Sequence variants of an antibody Fv against a zinc-binding-domain protein from Digitaria exilis

The target is the reverse transcriptase zinc-binding domain-containing protein of Digitaria exilis, possibly one domain of a longer chain. All structures and binding outcomes below are computed, and none has been measured. The site poses a mixed chemical problem. One part is a largely greasy helical surface, with Pro8, Phe9, Ala12, Ile15 and Tyr16 near Phe70, interrupted by the polar Gln11. Beside it runs a loop, Leu20 to Ser24, that carries the acidic Asp22. A binder has to cover the first with nonpolar surface and satisfy the second with polar or charged groups.

Target sequence: MHLLFSCPFAQACWIYLGVLWDLSLHFDIMILRVRESFGSIIFREVIIMAMWSIWTHRNSIIFDGGSLSFMLWRRSFIEGMNSVILRVKPIMKDKINLWLSSLL

Starting Fv, heavy chain then light chain: VH: QVQLQESGPGLVKPSETLSVTCTVSGGSVSDSYSYWGWIRQPPGKGLEWIGSIILLELPLYNPSLKSRVTISVDTSKNQFSLKLSSVTAADTAVYYCARVEIKTDDDYGPYYYFYFDHWGQGTLVTVSS VL: DIQMTQSPSTLSASVGDSVTITCRASQSIYDRLAWYQQKPGKAPKLLIYKASTLQSGVPSRFSGSGSGTEFTLTISSLQPDDFATYYCQQIRTLPLTFGQGTKLEIK

Structure prediction before any mutation:
């Protein structure tokens, strides 16, 4: 959990997505506060993909010997969200696309 | 121990680009536990966050200024800079650079807190014909 | 955006007095609040973070309290050096926003 939330790399990823965790809270309360703040039905999809892409990016460094890169993570995250779009209903697809277009 | 020093042009003509540079000493602009920000204050007015840069790669901008603002880092000079394009008289302000130290302890952990714990002295930039 | 509203805008007090400055957020910011002191011609100085935690080197006569939407800065036993403008800042959401300031003047 530390590597997914609190390290400087993970913090940058979450800040980019507009997700500001309070790691001093119990996990269930932590999630509820971020869900309320995020305010969109796509919250679950975004959080799962963000955690997955942070995890896989860090694992690729361990196995492949590269360095952490926010831009490579961002590319992987966006590619992952585009894959999610192929599997969801049109209203979810529209909300994900709109949200992705608002990202920096 | 970290010290911040702004340097800027003093006077900028309308429609031109305002540029201010912050020199960091007593620390590194590349420090992964520091975020670097710009805040401005029009004379006699309050404080406005312009933007910050984290991990040298991720700029965060106030939406009110996003279309006109760029924050960049020069690691070789240990500096970060602000550019604000298409300025008007409304952009006349004292410009401050500042640091956020990421707080790390067991009770609070690393948090997404933007508490500016060190500030430069500020530099006045006036937009006038 | 989260709006931060301070009251009063101006406060007059004498050396030795205790004063309270209030900061209100337009929606809950939990404890994600800082207080800054600014003297004329100087940069702001961080006093308190996480609503109630004193920054290193800040005198104990300063204290912060509150959570959610209502926050206070209390200065007990005012010193001449304490006459300044005080700003609150929320850091729960981007953009980061400051209160409009409270000027503490000598009576």
């Amino acid at each position: 959990m530390h590597l997914l939330f609190s390290c400087p790399f993970a913090q940058a990823c979450w800040i980019y997505l507009g997700v500001l965790w309070d790691l001093s809270l119990h996990f269930d309360i932590m999630i509820l506060r971020v869900r309320e703040s995020f305010g969109s039905i796509i919250f679950r999809e975004v959080i799962i993909m963000a955690m997955w892409s942070i995890w896989t990016h860090r694992n690729s460094i361990i196995f492949d010997g590269g360095s952490l890169s926010f831009m490579l993570w961002r590319r992987s995250f966006i590619e992952g969200m585009n894959s999610v779009i192929l599997r969801v209903k049109p209203i979810m697809k529209d909300k994900i696309n709109l949200w992705l277009s608002s990202l920096l | 121990q970290v010290q911040l020093q702004e340097s800027g042009p003093g006077l900028v003509k309308p429609s031109e680009t305002l540029s201010v540079t912050c020199t960091v000493s007593g620390g590194s602009v590349s420090d992964s536990y520091s975020y670097w920000g710009w805040i401005r204050q029009p004379p006699g007015k309050g404080l406005e966050w312009i933007g910050s840069i984290i991990l040298l790669e991720l700029p965060l901008y106030n939406p009110s200024l996003k279309s006109r603002v760029t924050i960049s880092v020069d690691t070789s000079k240990n500096q970060f800079s602000l550019k604000l394009s298409s300025v008007t008289a409304a952009d006349t302000a004292v410009y401050y650079c500042a640091r956020v130290e990421i707080k790390t302890d067991d009770d609070y952990g690393p948090y997404y807190y933007f508490y500016f714990d060190h500030w430069g002295q500020g530099t006045l930039v006036t937009v006038s014909s | 955006d989260i709006q931060m509203t301070q009251s009063p805008s101006t406060l007059s007090a004498s050396v030795g007095d205790s004063v309270t400055i209030t900061c209100r957020a337009s929606q809950s910011i939990y404890d994600r609040l800082a207080w800054y002191q600014q003297k004329p011609g100087k940069a702001p100085k961080l006093l308190i973070y996480k609503a109630s935690t004193l920054q290193s080197g800040v005198p104990s006569r300063f204290s912060g309290s509150g959570s959610g939407t209502e926050f206070t800065l209390t200065i007990s036993s005012l010193q001449p050096d304490d006459f300044a403008t005080y700003y609150c800042q929320q850091i729960r959401t981007l953009p980061l926003t400051f209160g409009q300031g409270t000027k503490l003047e000598i009576k």

Binder residues carry the prefix H: or L:, and target residues carry none. Numbering is sequential along each chain, so it differs from the usual antibody schemes. Each variant is compared with the template, the best design so far.

The first variant carries H:Phe114 to Leu. H:Phe114, in CDR-H3, rests its ring against Ile15. Bearing the H:Phe114 to Leu substitution, the binder is predicted to bind the target less strongly, and the template stands. The modelled complex is too uncertain for new contacts to be read. Leucine is nonpolar too, so the likely loss is the broad aromatic face.

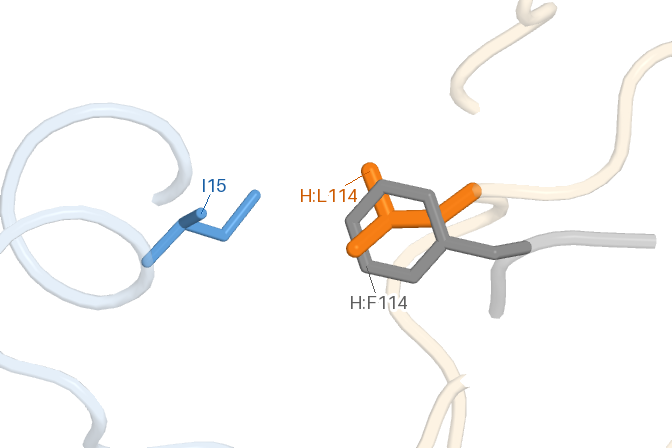
H:Phe114 to Leu beside target Ile15, with the old side chain in gray, the new one in orange and the target in blue. Throughout, dashed lines are the polar contacts of just the one model drawn; the text counts only contacts that most of the models share.

The next variant has H:Tyr33 to Val. This CDR-H1 tyrosine lies against Pro8. As a result of H:Tyr33 to Val, predicted affinity decreases, and the template is kept. No dependable placement emerges for the valine. A small branched side chain probably covers less of the proline than an aromatic ring does.

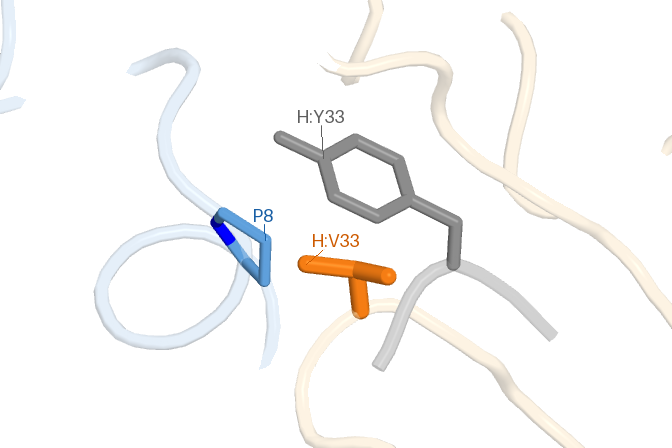
H:Tyr33 to Val, shown with target Pro8.

Three replacements come together in the following variant: H:Tyr35 to Glu, H:Leu55 to Ser and H:Ile102 to Tyr. In the template, H:Tyr35 contacts Ile15, H:Leu55 covers Phe9 and Ala12, and H:Ile102 only grazes Gln11. Against the target, the triple variant is predicted to perform worse than the template, which is retained. Its contacts cannot be read reliably. Placing a charge and a small polar group at a greasy surface is a plausible cause, but the three effects cannot be separated.

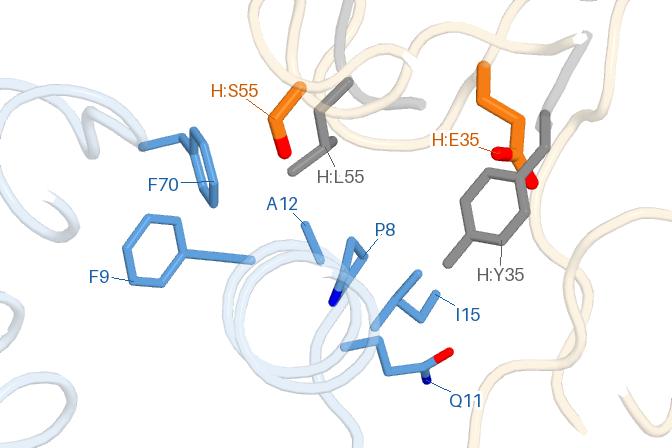
H:Leu55 to Ser and H:Tyr35 to Glu, shown with target residues including Phe9, Ala12 and Ile15.

H:Tyr33 changes again, this time to Pro, at the same contact with Pro8. According to the prediction, the H:Tyr33 to Pro variant binds the target worse than the template, so tyrosine stays. The new residue has no trustworthy modelled position. Proline, like valine, lacks the aromatic ring, which may be what Pro8 favors.

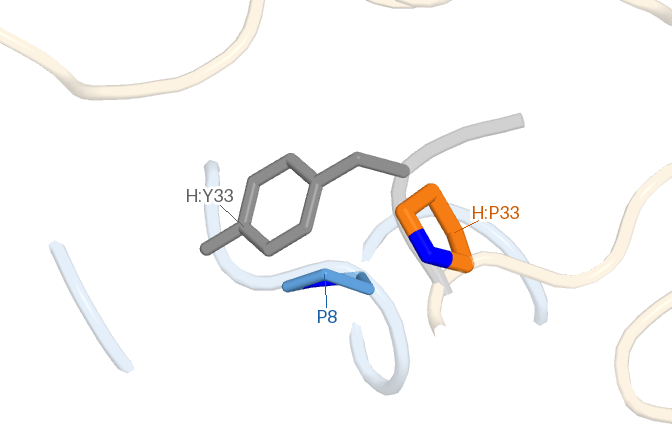
H:Tyr33 to Pro, shown with target Pro8.

Another triple variant combines H:Ser34 to Asp, H:Tyr112 to Thr and H:Phe114 to Tyr. H:Ser34 makes no lasting contact. H:Tyr112 lies among Gln11, Trp14, Leu20 and Trp21, and its side chain hydrogen-bonds to the backbone of Phe5; H:Phe114 contacts Ile15. Bearing these substitutions, the binder is predicted to bind far less strongly, and none is carried forward. No contacts can be assigned with confidence. Exchanging the large H:Tyr112 for threonine probably gives up much buried surface, though its share of the loss is unresolved.

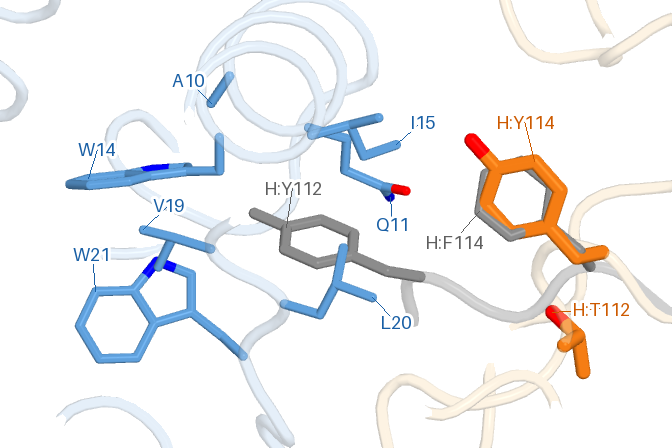
H:Tyr112 to Thr and H:Phe114 to Tyr, laid onto the earlier design's pose, with target residues including Gln11, Trp14, Ile15 and Trp21.

H:Tyr33 to Ile is tried next, again where the tyrosine meets Pro8. As a result of H:Tyr33 to Ile, predicted affinity decreases, and the template is unchanged. The isoleucine's contacts remain unclear. Isoleucine is bulkier than valine yet still not aromatic, which fits the idea that the ring matters here.

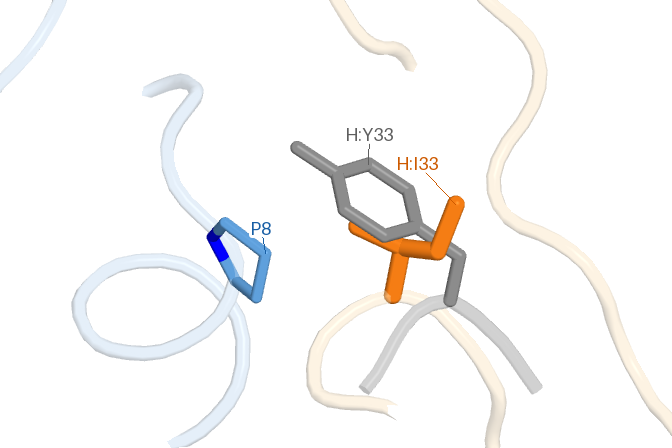
H:Tyr33 to Ile, shown with target Pro8.

On the light chain, L:Leu94 to Val alters a CDR-L3 residue that touches Ile15 only lightly. Against the target, the L:Leu94 to Val form is predicted to perform worse than the template, so leucine is kept. The valine's position is unreliable. With so little contact to begin with, the interface does not explain the result.

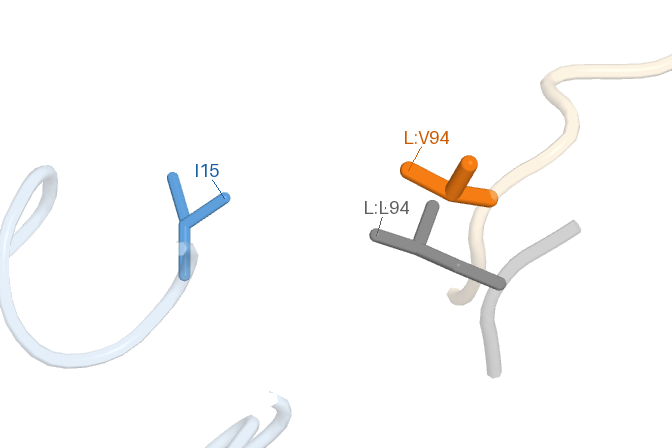
L:Leu94 to Val, shown with target Ile15.

H:Leu58 to Pro affects CDR-H2, where the leucine sits between Tyr16 and Phe70. According to the prediction, the H:Leu58 to Pro variant binds the target far worse than the template, and it is set aside. Its contacts cannot be read. Proline restricts the backbone and has a different shape, so it may disturb the loop as well as the greasy contact.

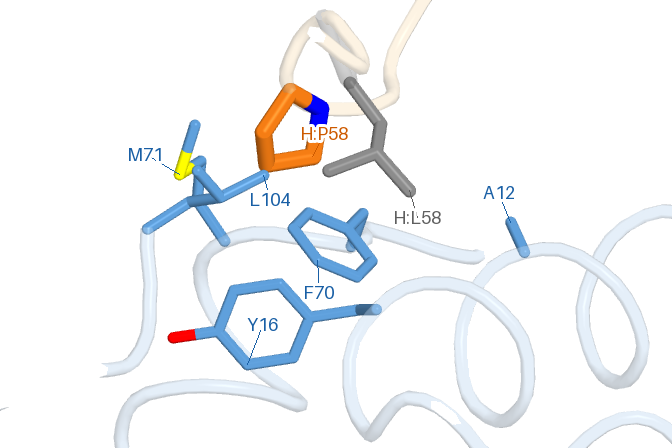
H:Leu58 to Pro, laid onto the earlier design's pose, with target residues including Tyr16 and Phe70.

H:Pro110 to Gly falls in CDR-H3, where the proline contacts Ser6. Bearing the H:Pro110 to Gly substitution, the binder is predicted to bind the target more strongly, and glycine enters the template. H:Gly110 merely brushes Ser6 and Gln11. H:Thr104 now contacts Pro8, while H:Tyr112 loses its hydrogen bond to the Phe5 backbone. The added flexibility of glycine may let the loop settle better, since its own contacts are weaker.

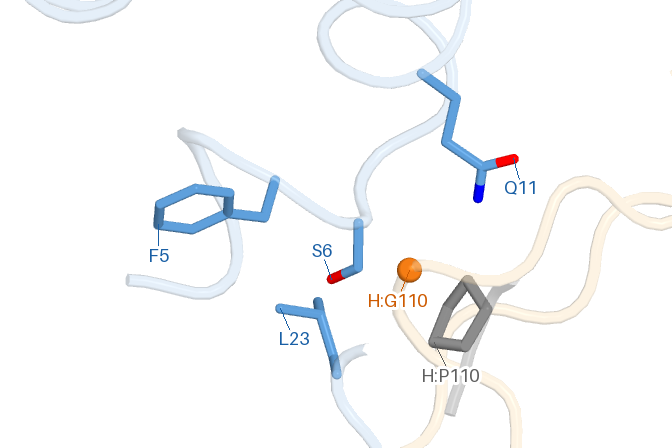
H:Pro110 to Gly, shown with target residues including Ser6 and Gln11.

The next variant joins H:Ser32 to Asp, H:Tyr111 to Ser and L:Arg32 to Trp. In this template H:Ser32 skims Pro8, H:Tyr111 contacts and hydrogen-bonds to Asp22, and L:Arg32 forms a salt bridge with Asp22. As a result of the three replacements, predicted affinity increases by a large margin, and all three are carried forward. H:Asp32 now rests on Pro8, and H:Ser111 only grazes Gln11. L:Trp32 covers Leu20 and Asp22 and hydrogen-bonds to Asp22, while L:Lys50 gains a salt bridge with Asp22 and a hydrogen bond to Ser24. H:Thr104 leaves Pro8. A plausible reading is that the tryptophan adds aromatic surface while L:Lys50 takes over the charge pairing, but no single edit can be credited.

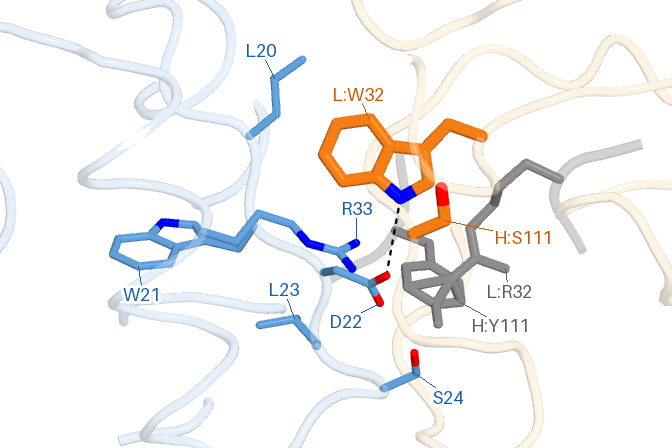
H:Tyr111 to Ser and L:Arg32 to Trp, shown with target residues including Leu20, Trp21, Asp22 and Ser24.

H:Leu55 to Gln, H:Glu57 to Trp and H:Thr104 to Leu are then combined. H:Leu55 covers Phe9 and Ala12, H:Glu57 contacts Phe70 and hydrogen-bonds to the backbone of Phe70 and Met71, and H:Thr104 contacts Ser6. Against the target, this triple variant is predicted to perform worse than the template, which remains in place. H:Gln55 keeps Ala12 but loses Phe9, H:Trp57 keeps Phe70 without the hydrogen bonds, and H:Leu104 still meets Ser6. H:Leu58 also loses Phe70, although L:Tyr30 gains a hydrogen bond to Glu36. The lost greasy and polar contacts together may outweigh that gain.

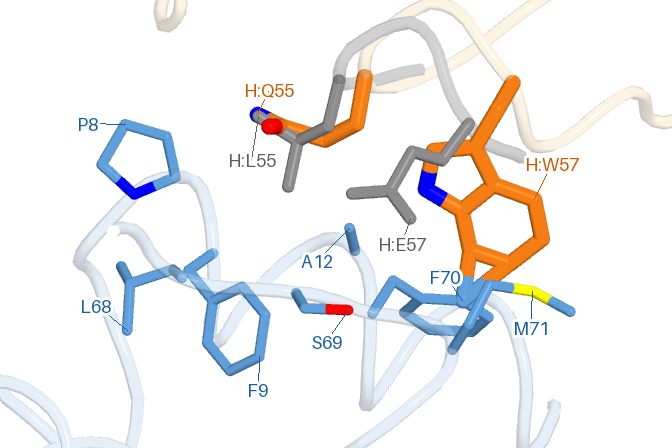
H:Glu57 to Trp and H:Leu55 to Gln, shown with target residues including Phe9, Ala12, Phe70 and Met71.

H:Lys103 to Arg is a like-charged replacement in CDR-H3, where the lysine just grazes Gln11. According to the prediction, the H:Lys103 to Arg variant binds the target better than the template, and arginine is carried forward. H:Arg103 itself has no lasting target contact. Elsewhere, H:Tyr35 gains a hydrogen bond to Gln11 and H:Ser111 one to the backbone of Leu23. Any benefit therefore seems indirect, and the contacts do not show how it arises.

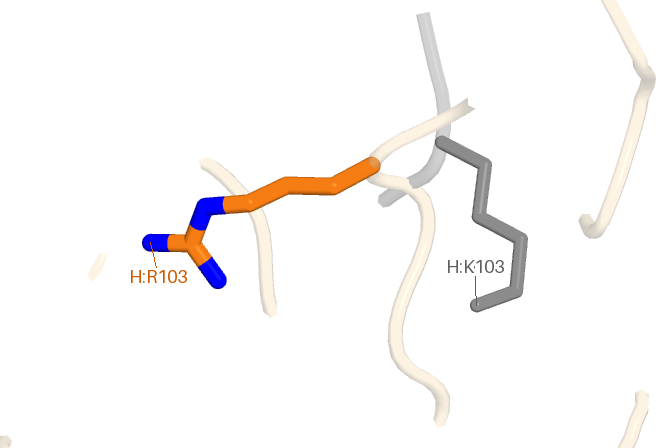
H:Lys103 to Arg, with no target residue close enough to be drawn.

H:Asp32 to Arg, H:Pro59 to Thr and L:Trp32 to Arg come next. H:Asp32 rests on Pro8, H:Pro59 skims Leu104, and L:Trp32 covers Leu20, Trp21 and Asp22 while hydrogen-bonding to Asp22. Bearing these substitutions, the binder is predicted to bind less strongly, and the template holds. H:Arg32, H:Thr59 and L:Arg32 make only glancing contacts. H:Thr104 gains Pro8 and H:Tyr112 gains Leu20, but the L:Lys50 salt bridge and the H:Ser111 hydrogen bond disappear. Losing the tryptophan's surface is a likely contributor, though the edits are not separated.

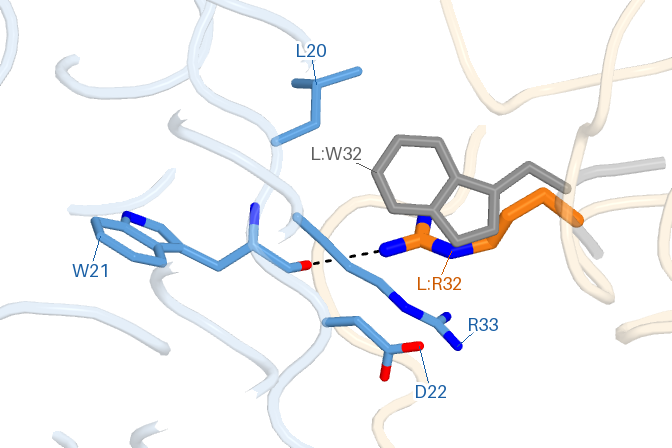
L:Trp32 to Arg, shown with target Leu20, Trp21, Asp22 and Arg33.

A related variant keeps H:Pro59 to Thr and L:Trp32 to Arg but adds H:Leu56 to Ser. H:Leu56 has no lasting target contact; the other two start from the contacts just described. As a result of these replacements, predicted affinity decreases sharply, and none is adopted. H:Ser56 remains out of contact, and L:Arg32 only skims Trp21 and Asp22. The L:Lys50 salt bridge and H:Ser111 hydrogen bond are lost again, despite a new hydrogen bond from the H:Arg103 backbone to Gln11 and contact between H:Tyr112 and Leu20. A positive charge at L:32 apparently does not make up for the lost aromatic contact, but the contacts do not explain the size of the drop.

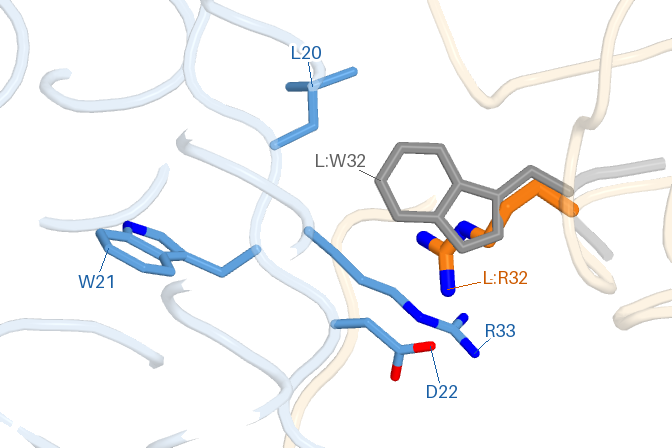
L:Trp32 to Arg in the variant with H:Leu56 to Ser, shown with target Leu20, Trp21, Asp22 and Arg33.

The last variant combines H:Leu58 to Gly, H:Tyr108 to Gln and H:Gly109 to Asn. H:Leu58 covers Tyr16 and Phe70, while H:Tyr108 and H:Gly109 lightly touch Leu23 and Ser24. Against the target, this form is predicted to perform far worse than the template, which is left as it was. The new contacts are unresolved. Glycine removes the nonpolar side chain at H:58, a probable but unisolated part of the loss.

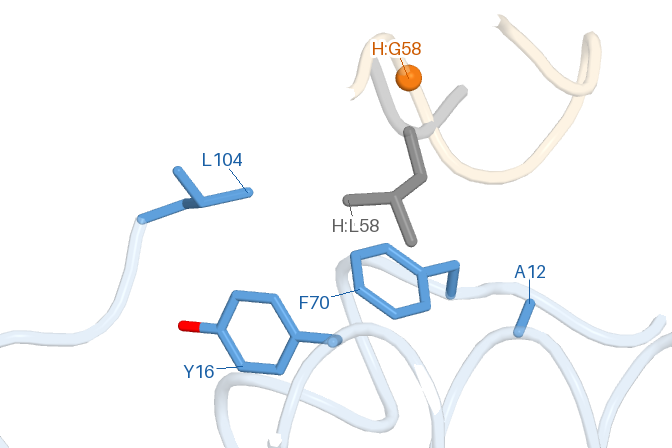
H:Leu58 to Gly, laid onto the earlier design's pose, with target Ala12, Tyr16, Phe70 and Leu104.

The best design is therefore the template with H:Pro110 to Gly, H:Ser32 to Asp, H:Tyr111 to Ser, L:Arg32 to Trp and H:Lys103 to Arg. It is predicted to bind far better than the starting Fv, through a confidently modelled interface.

Final Fv, heavy chain then light chain: VH: QVQLQESGPGLVKPSETLSVTCTVSGGSVSDDYSYWGWIRQPPGKGLEWIGSIILLELPLYNPSLKSRVTISVDTSKNQFSLKLSSVTAADTAVYYCARVEIRTDDDYGGSYYFYFDHWGQGTLVTVSS VL: DIQMTQSPSTLSASVGDSVTITCRASQSIYDWLAWYQQKPGKAPKLLIYKASTLQSGVPSRFSGSGSGTEFTLTISSLQPDDFATYYCQQIRTLPLTFGQGTKLEIK

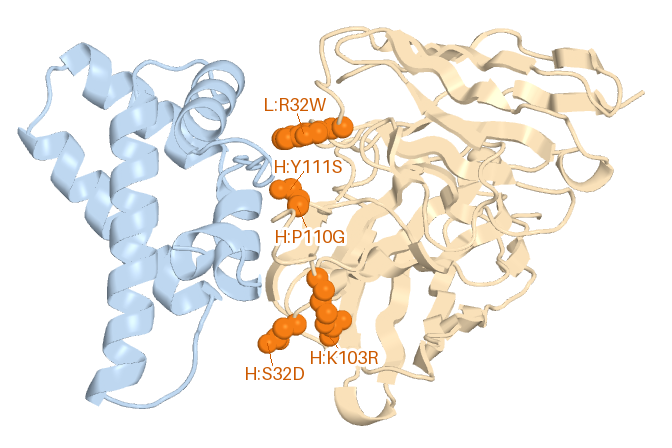
The whole final complex, with the target in pale blue, the binder in pale orange and the side chains that differ from the start as orange spheres.

Overall, the predictions favor a binder that meets the helices with well-fitted nonpolar side chains. Tyrosine at H:33 is the best-supported choice: valine, proline and isoleucine each fare worse alone, so an aromatic ring appears to suit Pro8. Phenylalanine at H:114 is preferred to leucine against Ile15; tyrosine there was tried only alongside other edits. Leucine at H:58 suits Tyr16 and Phe70, and proline should be avoided. Nonpolar H:Leu55 also looks worth keeping, although its polar replacements were never tested alone. At the loop, the predictions favor tryptophan at L:32 with L:Lys50 paired to Asp22; arginine at L:32 accompanies both losses of that pairing, always with other changes. In CDR-H3, glycine at H:110 and arginine at H:103 are each favored on their own, a reminder that a helpful residue need not make strong contacts itself.